# Binder substitutions at the surface of a Diprioninae snaclec-like protein

The target was snaclec bitiscetin subunit alpha-like isoform X2 from Diprioninae, possibly a single domain of that protein. The site considered here comprised a largely hydrophobic strand, a helix rich in charged residues, and neighboring loops.

Target sequence: MYSPLAVLPLHLACQLIDADNFTATNVSLVLDRSLVPKVATELPDGYAVFPDIGVAYKVYKNKLLWDKAQKICIADGGYLAVLDSFRKVEVATGLKETSANPYVGFHRIFDSTEWTEMKTGLTAVAIPWRSDSPDSDATRKCVTLWADGSGLYATRCNEVHPFICEVPIFKE

Starting sequence of the 66-residue minibinder: MEEIEIKLDGPYIRTDDVVMVLFRAELNGTYYHGFLELPDDDPDDAFLYLTVDPETGRIVEAEVER

Co-folded model of the target and the binder:
Amino acid sequence: MYSPLAVLPLHLACQLIDADNFTATNVSLVLDRSLVPKVATELPDGYAVFPDIGVAYKVYKNKLLWDKAQKICIADGGYLAVLDSFRKVEVATGLKETSANPYVGFHRIFDSTEWTEMKTGLTAVAIPWRSDSPDSDATRKCVTLWADGSGLYATRCNEVHPFICEVPIFKE
Amino acid sequence: MEEIEIKLDGPYIRTDDVVMVLFRAELNGTYYHGFLELPDDDPDDAFLYLTVDPETGRIVEAEVER
């Protein structure tokens, strides 16, 4: 039961309370489960649909920090794009501006030895890395799609980048 | 309704002038994950409480308490 109605924009007002109690002002949630696939008419404007791989993508040209980018994808009913195959890398490369290095849906923020994918919040099974990534720089905890489409690149999360959102759809 | 309690003890990312705290949780075989954006001076020992509708898997309420 994971329809688009299961993803709510939950916002709590920040309250500064003298007794060490407070309410969080922002909660951004990505449900783990393969969200119930959407039909194309349920998608926000600007999504390109790829039924053969069961996803729709939208490239956002706005350069944002990783957490802001992720919030937009959640509001669309999805998550930062989990490009977990070279086929998906190829498709996403064809959608983006040539020089862009958009954020995608992997990170190692929980544990520097474990890459997490944003669809499920679990360990990524496959990451189509560029041959020179990841390097030994542990501060690179986020991931971008490299401009030439050669693969994914470990990137610092406090940089501003365009980004790609993914929404699951019915697979052919 | 059911409630999930999640301890917010890290890890953190500082972005802009906020601190992002990631979380993961499981209830009845269903996994939840996401992040909170908190002010710079976040107190220790905070907890996130998620209220979930068990029939739909929807989160219907979220609250942070110390």
């Amino acid at each position: 039961m994971y329809s688009p109605l299961a993803v709510l924009p939950l916002h709590l007002a920040c309250q500064l309370i003298d007794a060490d109690n407070f309410t969080a002002t922002n909660v951004s949630l990505v449900l783990d489960r393969s969200l119930v696939p959407k039909v194309a008419t349920e998608l926000p404007d600007g999504y390109a649909v790829f039924p053969d791989i069961g996803v729709a993508y939208k490239v956002y040209k706005n350069k944002l920090l990783w957490d802001k980018a992720q919030k937009i994808c959640i509001a669309d009913g999805g998550y930062l794009a989990v490009l977990d195959s070279f086929r998906k890398v190829e498709v996403a490369t064809g959608l983006k501006e040539t020089s862009a290095n958009p954020y995608v849906g992997f990170h190692r923020i929980f544990d520097s030895t474990e890459w997490t994918e944003m669809k499920t919040g679990l360990t990524a099974v496959a990451i189509p890395w560029r041959s020179d990534s990841p390097d030994s720089d542990a501060t690179r905890k986020c991931v971008t799609l490299w401009a030439d489409g050669s693969g994914l690149y470990a990137t610092r999360c406090n940089e501003v980048h365009p980004f790609i959102c993914e929404v699951p759809i019915f697979k052919e | 309704m059911e409630e999930i309690e999640i301890k917010l003890d890290g890890p953190y990312i500082r972005t802009d002038d906020v601190v992002m705290v990631l979380f993961r949780a499981e209830l009845n075989g269903t996994y939840y994950h996401g992040f909170l954006e908190l002010p710079d001076d976040d107190p220790d020992d905070a907890f996130l409480y998620l209220t979930v509708d068990p029939e739909t898997g929807r989160i219907v309420e979220a609250e942070v308490e110390r």

All structures and effects on binding described here were computed, and none was measured experimentally. At each step a script introduced substitutions into the working design, meaning the best binder up to that point. The starting design could not be placed reliably on the target.

## Binder strands and connecting loops

In step 1, the loop substitutions p.Asp16Met, p.Pro39Asp and p.Thr56Ala, with p.Ala62Val in strand 6, were predicted to be harmful. Neither design had a dependable binding mode, so contacts offered no explanation.

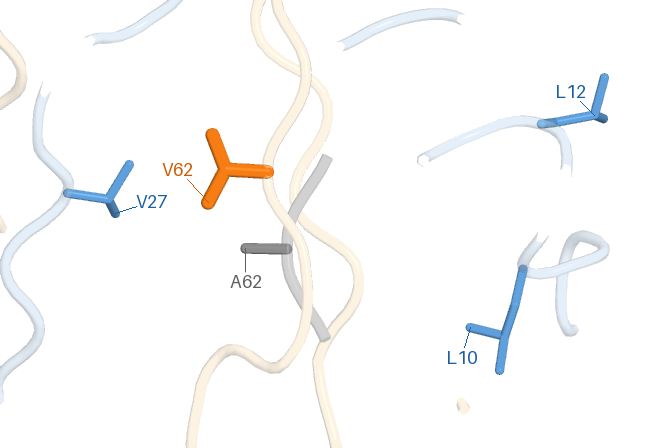
The p.Ala62Val substitution is shown with the old side chain in gray, the new one in orange, and target Leu10, Leu12 and Val27 in blue. The close-ups each come from a single predicted structure, whose polar contacts are dashed; the text goes by what most predictions agree on, which may be fewer bonds.

Step 2 combined p.Leu22Glu, p.Glu37Leu and p.Ala62Ile, in strands 3, 4 and 6, and predicted affinity was lower. Placement remained too uncertain to interpret, and the starting design was retained.

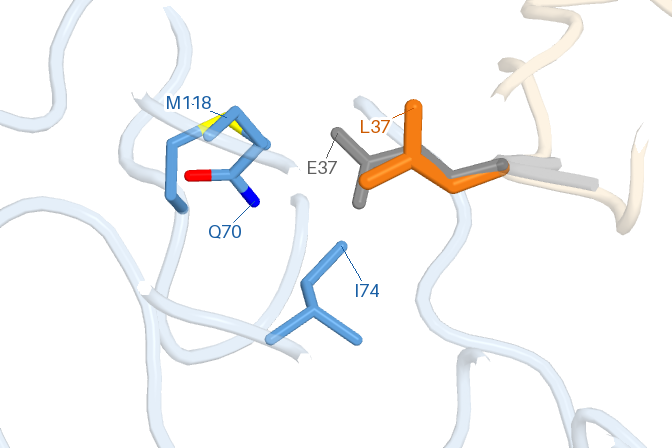
The p.Glu37Leu substitution appears with target Gln70, Ile74 and Met118, the old binder overlaid on the new pose.

In step 3, p.Tyr31His and p.Leu36Tyr in strand 4, with p.Glu61Ala in strand 6, were predicted to boost binding greatly. A defined pose emerged, in which binder His31 formed a main-chain hydrogen bond with target Asp32 and rested against target Leu122. Binder Tyr36 lay against target Asn26 and Val27, while binder Ala61 only grazed target Phe22. Strand 4 thus appeared to pair with the target strand, although no substitution could be credited alone. All three were carried forward.

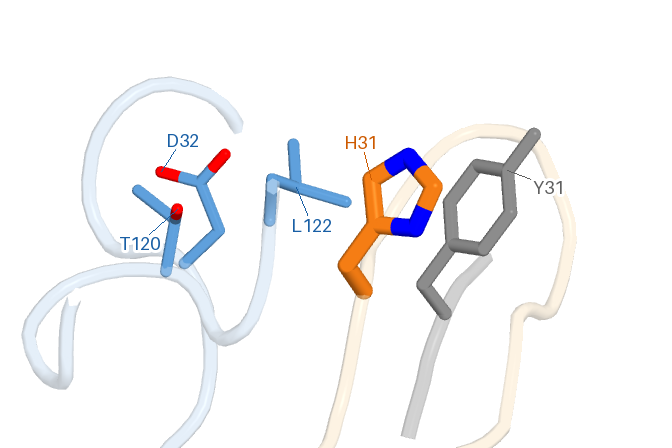
The p.Tyr31His substitution is shown with target Asp32, Thr120 and Leu122.

## The paired strands and the adjacent helix

Step 4, comprising p.Arg14Pro in strand 2 and p.Pro39Leu in a loop, was computed to be strongly unfavorable. Position 14 had no persistent target contact in either form, and binder Leu39 lost the proline's marginal contact with target Asn26. The binder shifted, gaining hydrogen bonds to target Val30 and Thr120 but losing those to Asp32 and Gly121. Proline lacks an amide hydrogen and may have distorted strand 2. The variant was discarded.

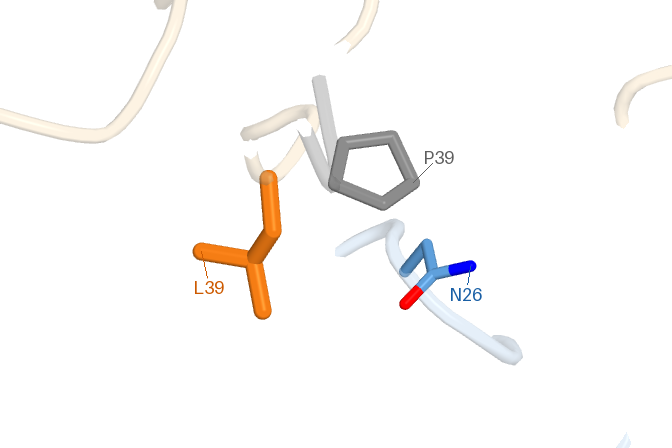
The p.Pro39Leu substitution appears with target Asn26, the old binder overlaid on the new pose.

Step 5 placed p.Thr30Val and p.Phe35Met in strand 4, and predicted affinity was higher. Binder Val30 nestled against target Leu31 and Val36, which the more polar threonine had only brushed. Binder Met35 kept the main-chain bond to target Ser28 and contact with helix residues Gln70 and Lys71, while reaching target Asp67 in place of Ile74. A flexible nonpolar chain may have fitted this helix more easily than a ring. Both substitutions entered the working design.

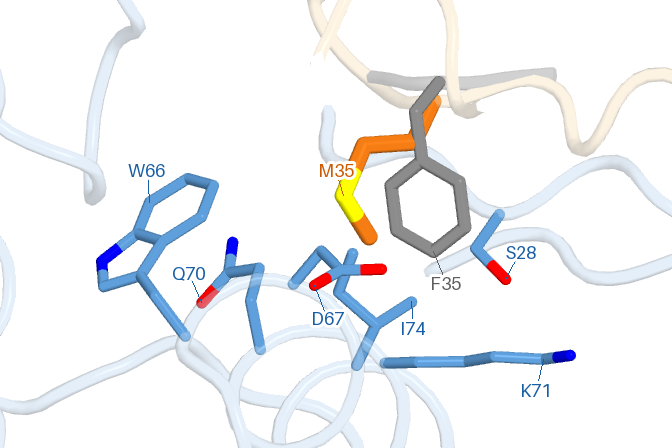
The p.Phe35Met substitution is shown with target Ser28, Asp67, Gln70, Lys71 and Ile74.

In step 6, p.Phe23Tyr and p.Arg24Tyr (strand 3), p.Tyr32Leu (strand 4) and p.Thr56Leu (loop) were expected to hurt severely. Previously, binder Phe23 and Tyr32 had covered target Leu29 and Leu31, respectively, and binder Arg24 had lain against target Phe110 and formed a salt bridge with target Glu114. The variant had no reliable pose, perhaps because these interactions were disturbed together, and was dropped.

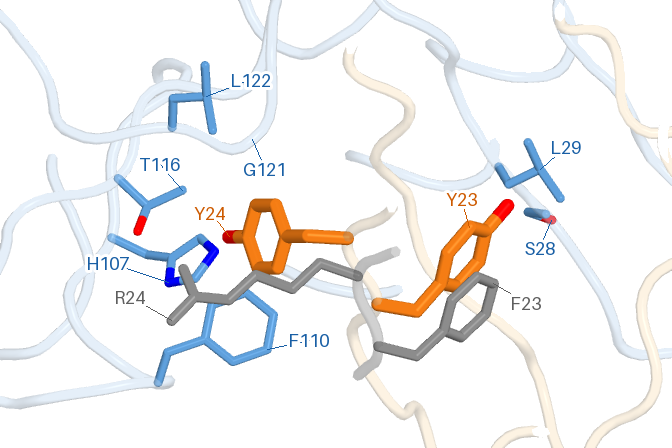
The p.Arg24Tyr and p.Phe23Tyr substitutions appear with target Leu29, Phe110 and Gly121, the variant overlaid on the earlier pose.

Step 7 paired p.Gly10Lys in a loop with p.Tyr36Leu in strand 4 and was predicted to diminish binding sharply. Position 10 made no lasting contact. Binder Leu36 met target Val27 and Leu29 but no longer Asn26, and as the pose moved, binder Glu37 also lost interactions with that asparagine. The broader tyrosine may have helped align the strands, and it remained in the working design.

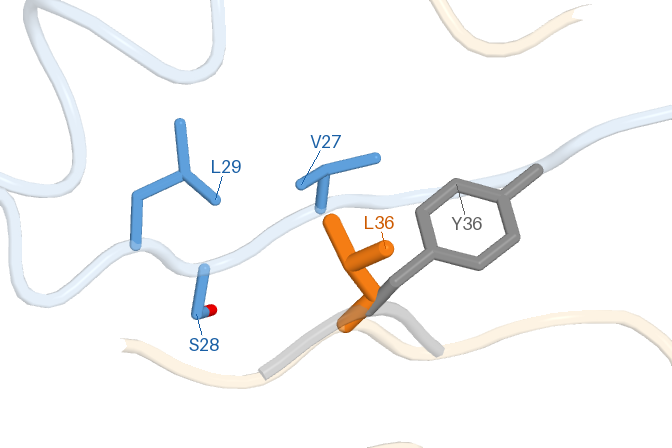
The p.Tyr36Leu substitution appears with target Val27, Ser28 and Leu29, the old binder overlaid on the new pose.

In step 8, the loop substitutions p.Gly10Lys and p.Ala46Val, with p.Glu65Arg in strand 6, were computed to be unfavorable and were not kept. None of these positions engaged the target steadily before or after, and the mixed contact changes elsewhere did not explain the result.

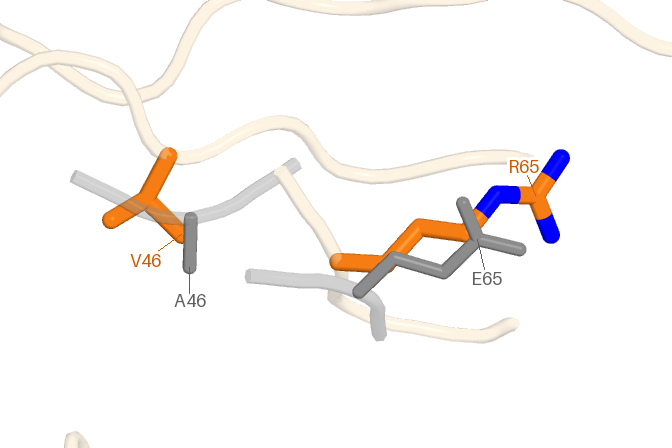
The p.Glu65Arg and p.Ala46Val substitutions are shown, with no target residue near enough to draw.

Step 9 joined p.Met35Ser to the loop substitutions p.Pro11Leu and p.Ile59Met, a set predicted to be very harmful. Binder Ser35 hydrogen-bonded to target Gln70 but gave up methionine's packing along the helix, plausibly a poor exchange. Binder Leu11 retained target Phe110 but lost Ile109, whereas binder Met59 kept the same partners as isoleucine. The set was rejected.

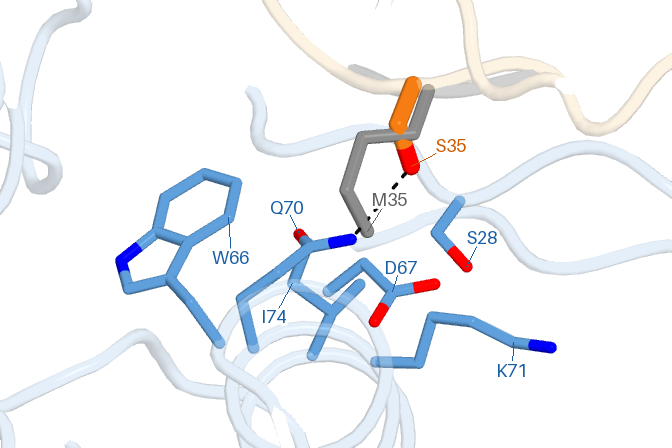
The p.Met35Ser substitution is shown with target Ser28, Asp67, Gln70 and Lys71.

With p.Ile13Met (strand 2), p.Met35Thr and p.Ile59Phe in step 10, predicted affinity was much lower. Binder Thr35 likewise traded helix packing for a hydrogen bond to target Gln70. Binder Met13 exchanged target Ile109 for Cys157, and position 59 kept its partners. Short polar residues seemed ill suited to position 35, though neither was tested alone. The working design stood.

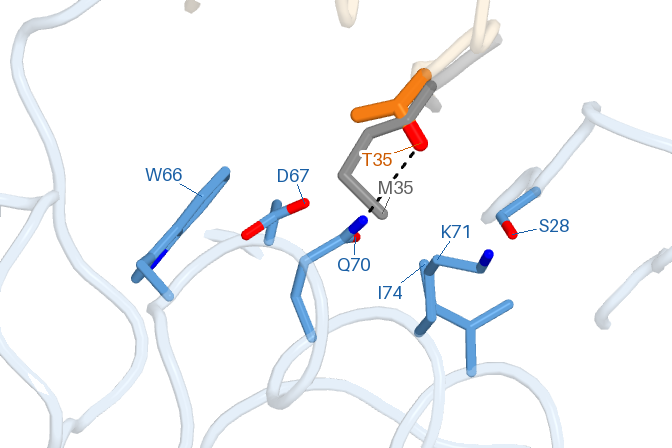
The p.Met35Thr substitution is shown with target Ser28, Asp67, Gln70 and Lys71.

Step 11 brought p.Arg14Pro and p.Tyr36Leu together and was expected to hurt considerably. Binder Leu36 contacted only target Val27, and the displaced binder lost its main-chain bond to target Asp32 and its packing against target Val36 and Leu65. Either strand distortion or removal of the ring could have been responsible, and neither substitution was retained.

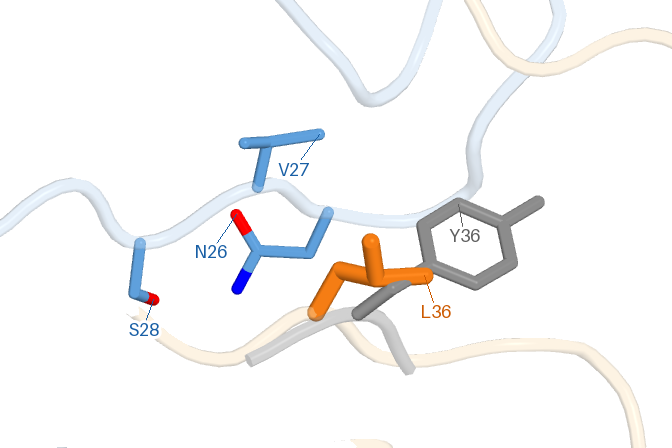
The p.Tyr36Leu substitution appears with target Asn26, Val27 and Ser28, the old binder overlaid on the new pose.

## The charged helix face and flanking loops

In step 12, p.Lys7Asp (strand 1), p.Gly10Lys, p.Val18His (strand 3) and p.Pro39Leu were predicted to be helpful. Where valine had made no stable contact, binder His18 lay against target Asp67 and Lys68 and hydrogen-bonded to the aspartate, a natural partner for an imidazole donor. Binder Leu39 gained contact with target Asn26, while positions 7 and 10 stayed unengaged. Binder Lys10 and Leu39 had both occurred in unfavorable sets, suggesting that their companions mattered. All four substitutions were carried forward.

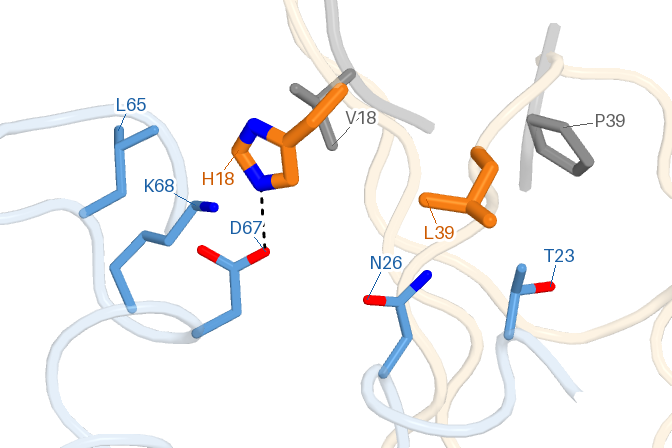
The p.Val18His and p.Pro39Leu substitutions are shown with target Asn26, Asp67 and Lys68.

Step 13, p.His31Arg with p.His33Ser in strand 4, was predicted to diminish binding. Binder Arg31 added a salt bridge to target Asp32. Binder Ser33 kept main-chain pairing with target Val30 but lost histidine's packing against target Val30, Met118, Thr120 and Gly121, along with hydrogen bonds to the Met118 and Gly121 backbone. That loss probably outweighed the new ion pair, and both histidines stayed.

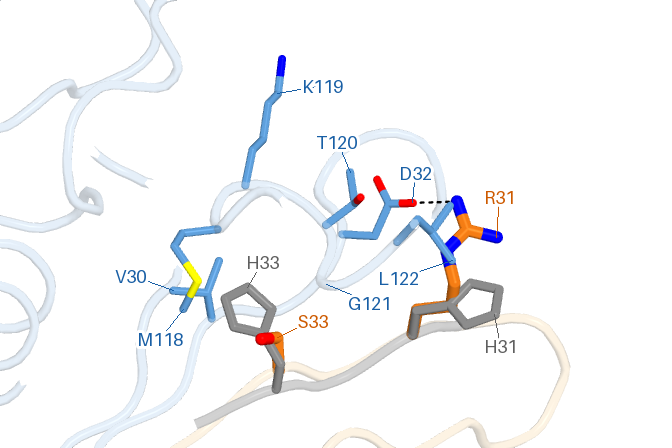
The p.His33Ser and p.His31Arg substitutions are shown with target Val30, Asp32, Met118, Gly121 and Leu122.

In step 14, p.Glu37Gly in strand 4, with p.Ala61Gly and p.Glu63Asn in strand 6, was computed to be highly unfavorable. Binder Gly37 preserved main-chain pairing with target Asn26, but the salt bridges to target Lys68 and Lys71 vanished and the pose changed. Positions 61 and 63 lacked persistent contacts throughout. Lost charge complementarity was a likely cause, although the glycines may also have loosened the sheet. The variant was set aside.

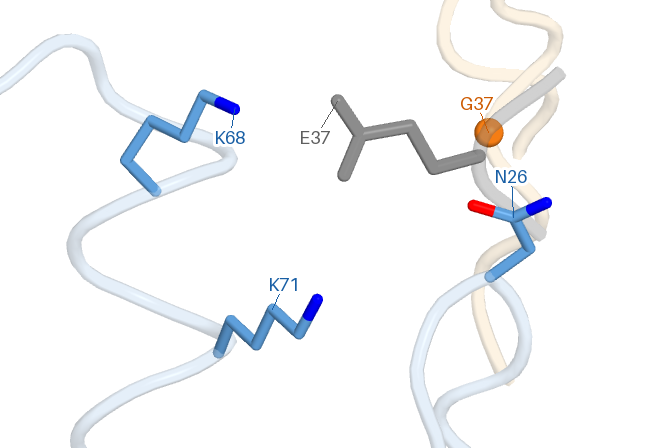
The p.Glu37Gly substitution is shown with target Asn26, Lys68 and Lys71.

Step 15 introduced p.Tyr12Trp (strand 2), p.His18Ala, p.Leu39Pro and p.Arg58Glu (loop), and predicted affinity was far lower. Binder Ala18 no longer reached the helix, binder Pro39 merely skimmed target Asn26, and binder Glu58 could not donate arginine's hydrogen bond to the backbone of target Pro37. Position 12 remained marginal. These losses may jointly have caused the accompanying change in pose, and the set was not adopted.

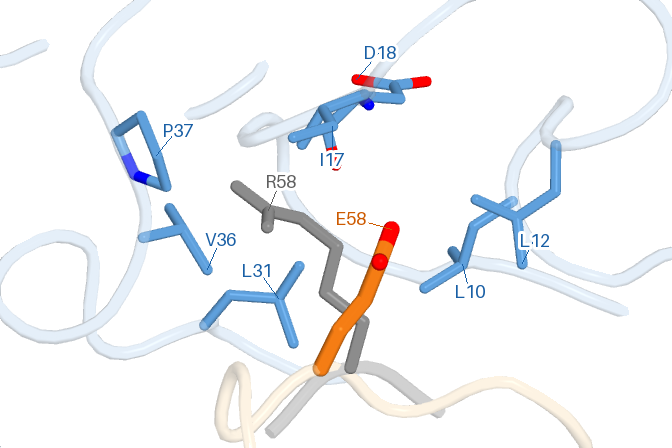
The p.Arg58Glu substitution is shown with target Leu12, Asp18, Val36 and Pro37.

In step 16, p.Ile13Met, p.His18Asp and p.Arg58Gln were expected to hurt. Binder Asp18 formed a salt bridge with target Lys68 but lost target Asp67, possibly through charge repulsion. Binder Met13 left target Trp66 and Ile109 for Cys157, and binder Gln58 bonded to the backbone of target Asp18 instead of Pro37. The working design was unchanged.

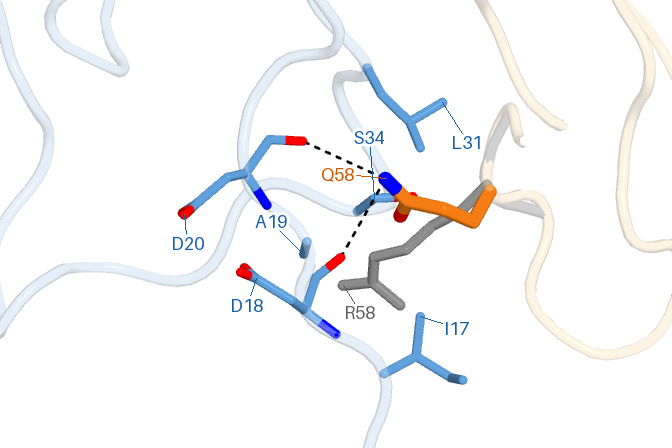
The p.Arg58Gln substitution appears with target Asp18, Leu31 and Ser34, the old binder overlaid on the new pose.

Step 17 combined p.Phe23Tyr, p.Arg24Asn and p.Val30Leu and was predicted to be markedly harmful. Binder Tyr23 only grazed target Leu29, and binder Leu30 lost target Val36. Binder Asn24 bonded to the backbone of target Gly121 but forfeited the salt bridge to target Glu114. The binder moved and lost main-chain bonds to target Val30 and Asp32, suggesting that the replaced side chains had together supported strand pairing. The variant was discarded.

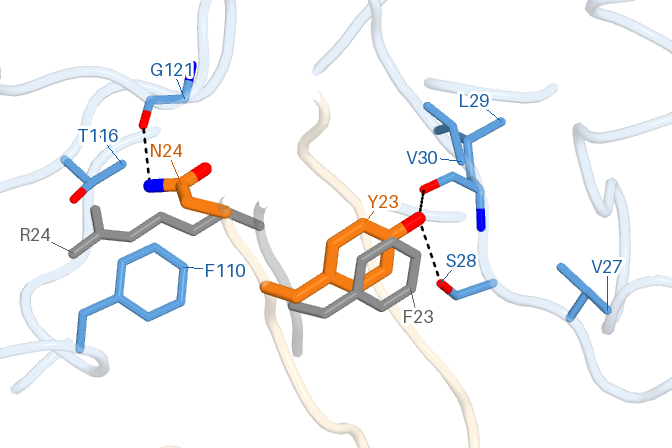
The p.Arg24Asn and p.Phe23Tyr substitutions are shown with target Ser28, Leu29, Phe110 and Gly121.

## The interface as a whole

The best design arose in step 12, with predicted affinity far higher than at the start. It carried p.Lys7Asp, p.Gly10Lys, p.Val18His, p.Thr30Val, p.Tyr31His, p.Phe35Met, p.Leu36Tyr, p.Pro39Leu and p.Glu61Ala.

Final sequence: MEEIEIDLDKPYIRTDDHVMVLFRAELNGVHYHGMYELLDDDPDDAFLYLTVDPETGRIVAAEVER

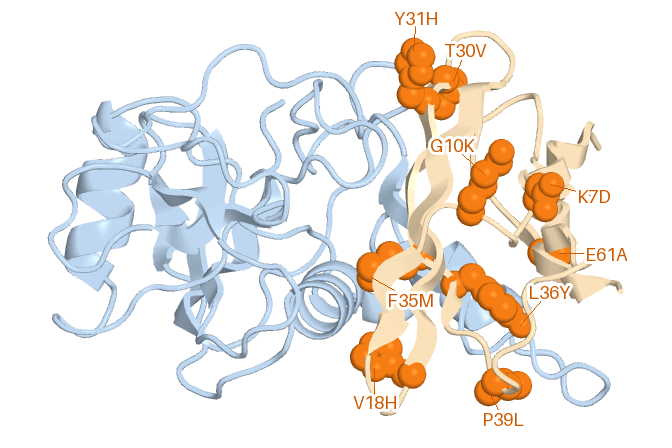
The final complex is shown with the target in pale blue, the binder in pale orange, and side chains differing from the start as orange spheres.

The predictions favored a binder strand whose residues 31, 33, 35 and 37 paired through the main chain with target Asp32, Val30, Ser28 and Asn26. Along that strand they preferred a compact hydrophobe at 30, histidine at 33 for the target loop around Met118, a long nonpolar chain at 35, an aromatic ring at 36, and an acid at 37 facing the helix lysines. They also favored binder His18 beside target Asp67, binder Arg24 opposite target Glu114, and binder Arg58 at the backbone of target Pro37. Hydrophobic support came from binder Ile13 against target Trp66 and Ile109, and from binder Phe23 against target Leu29.

The predictions disfavored sets with proline at binder position 14, tyrosine at 23, leucine at 36, glycine at 37, or short polar residues at 33 or 35. Because substitutions always came in groups, each preference remained an inference, but exchanging broad packing for a new polar bond was repeatedly computed to be unfavorable.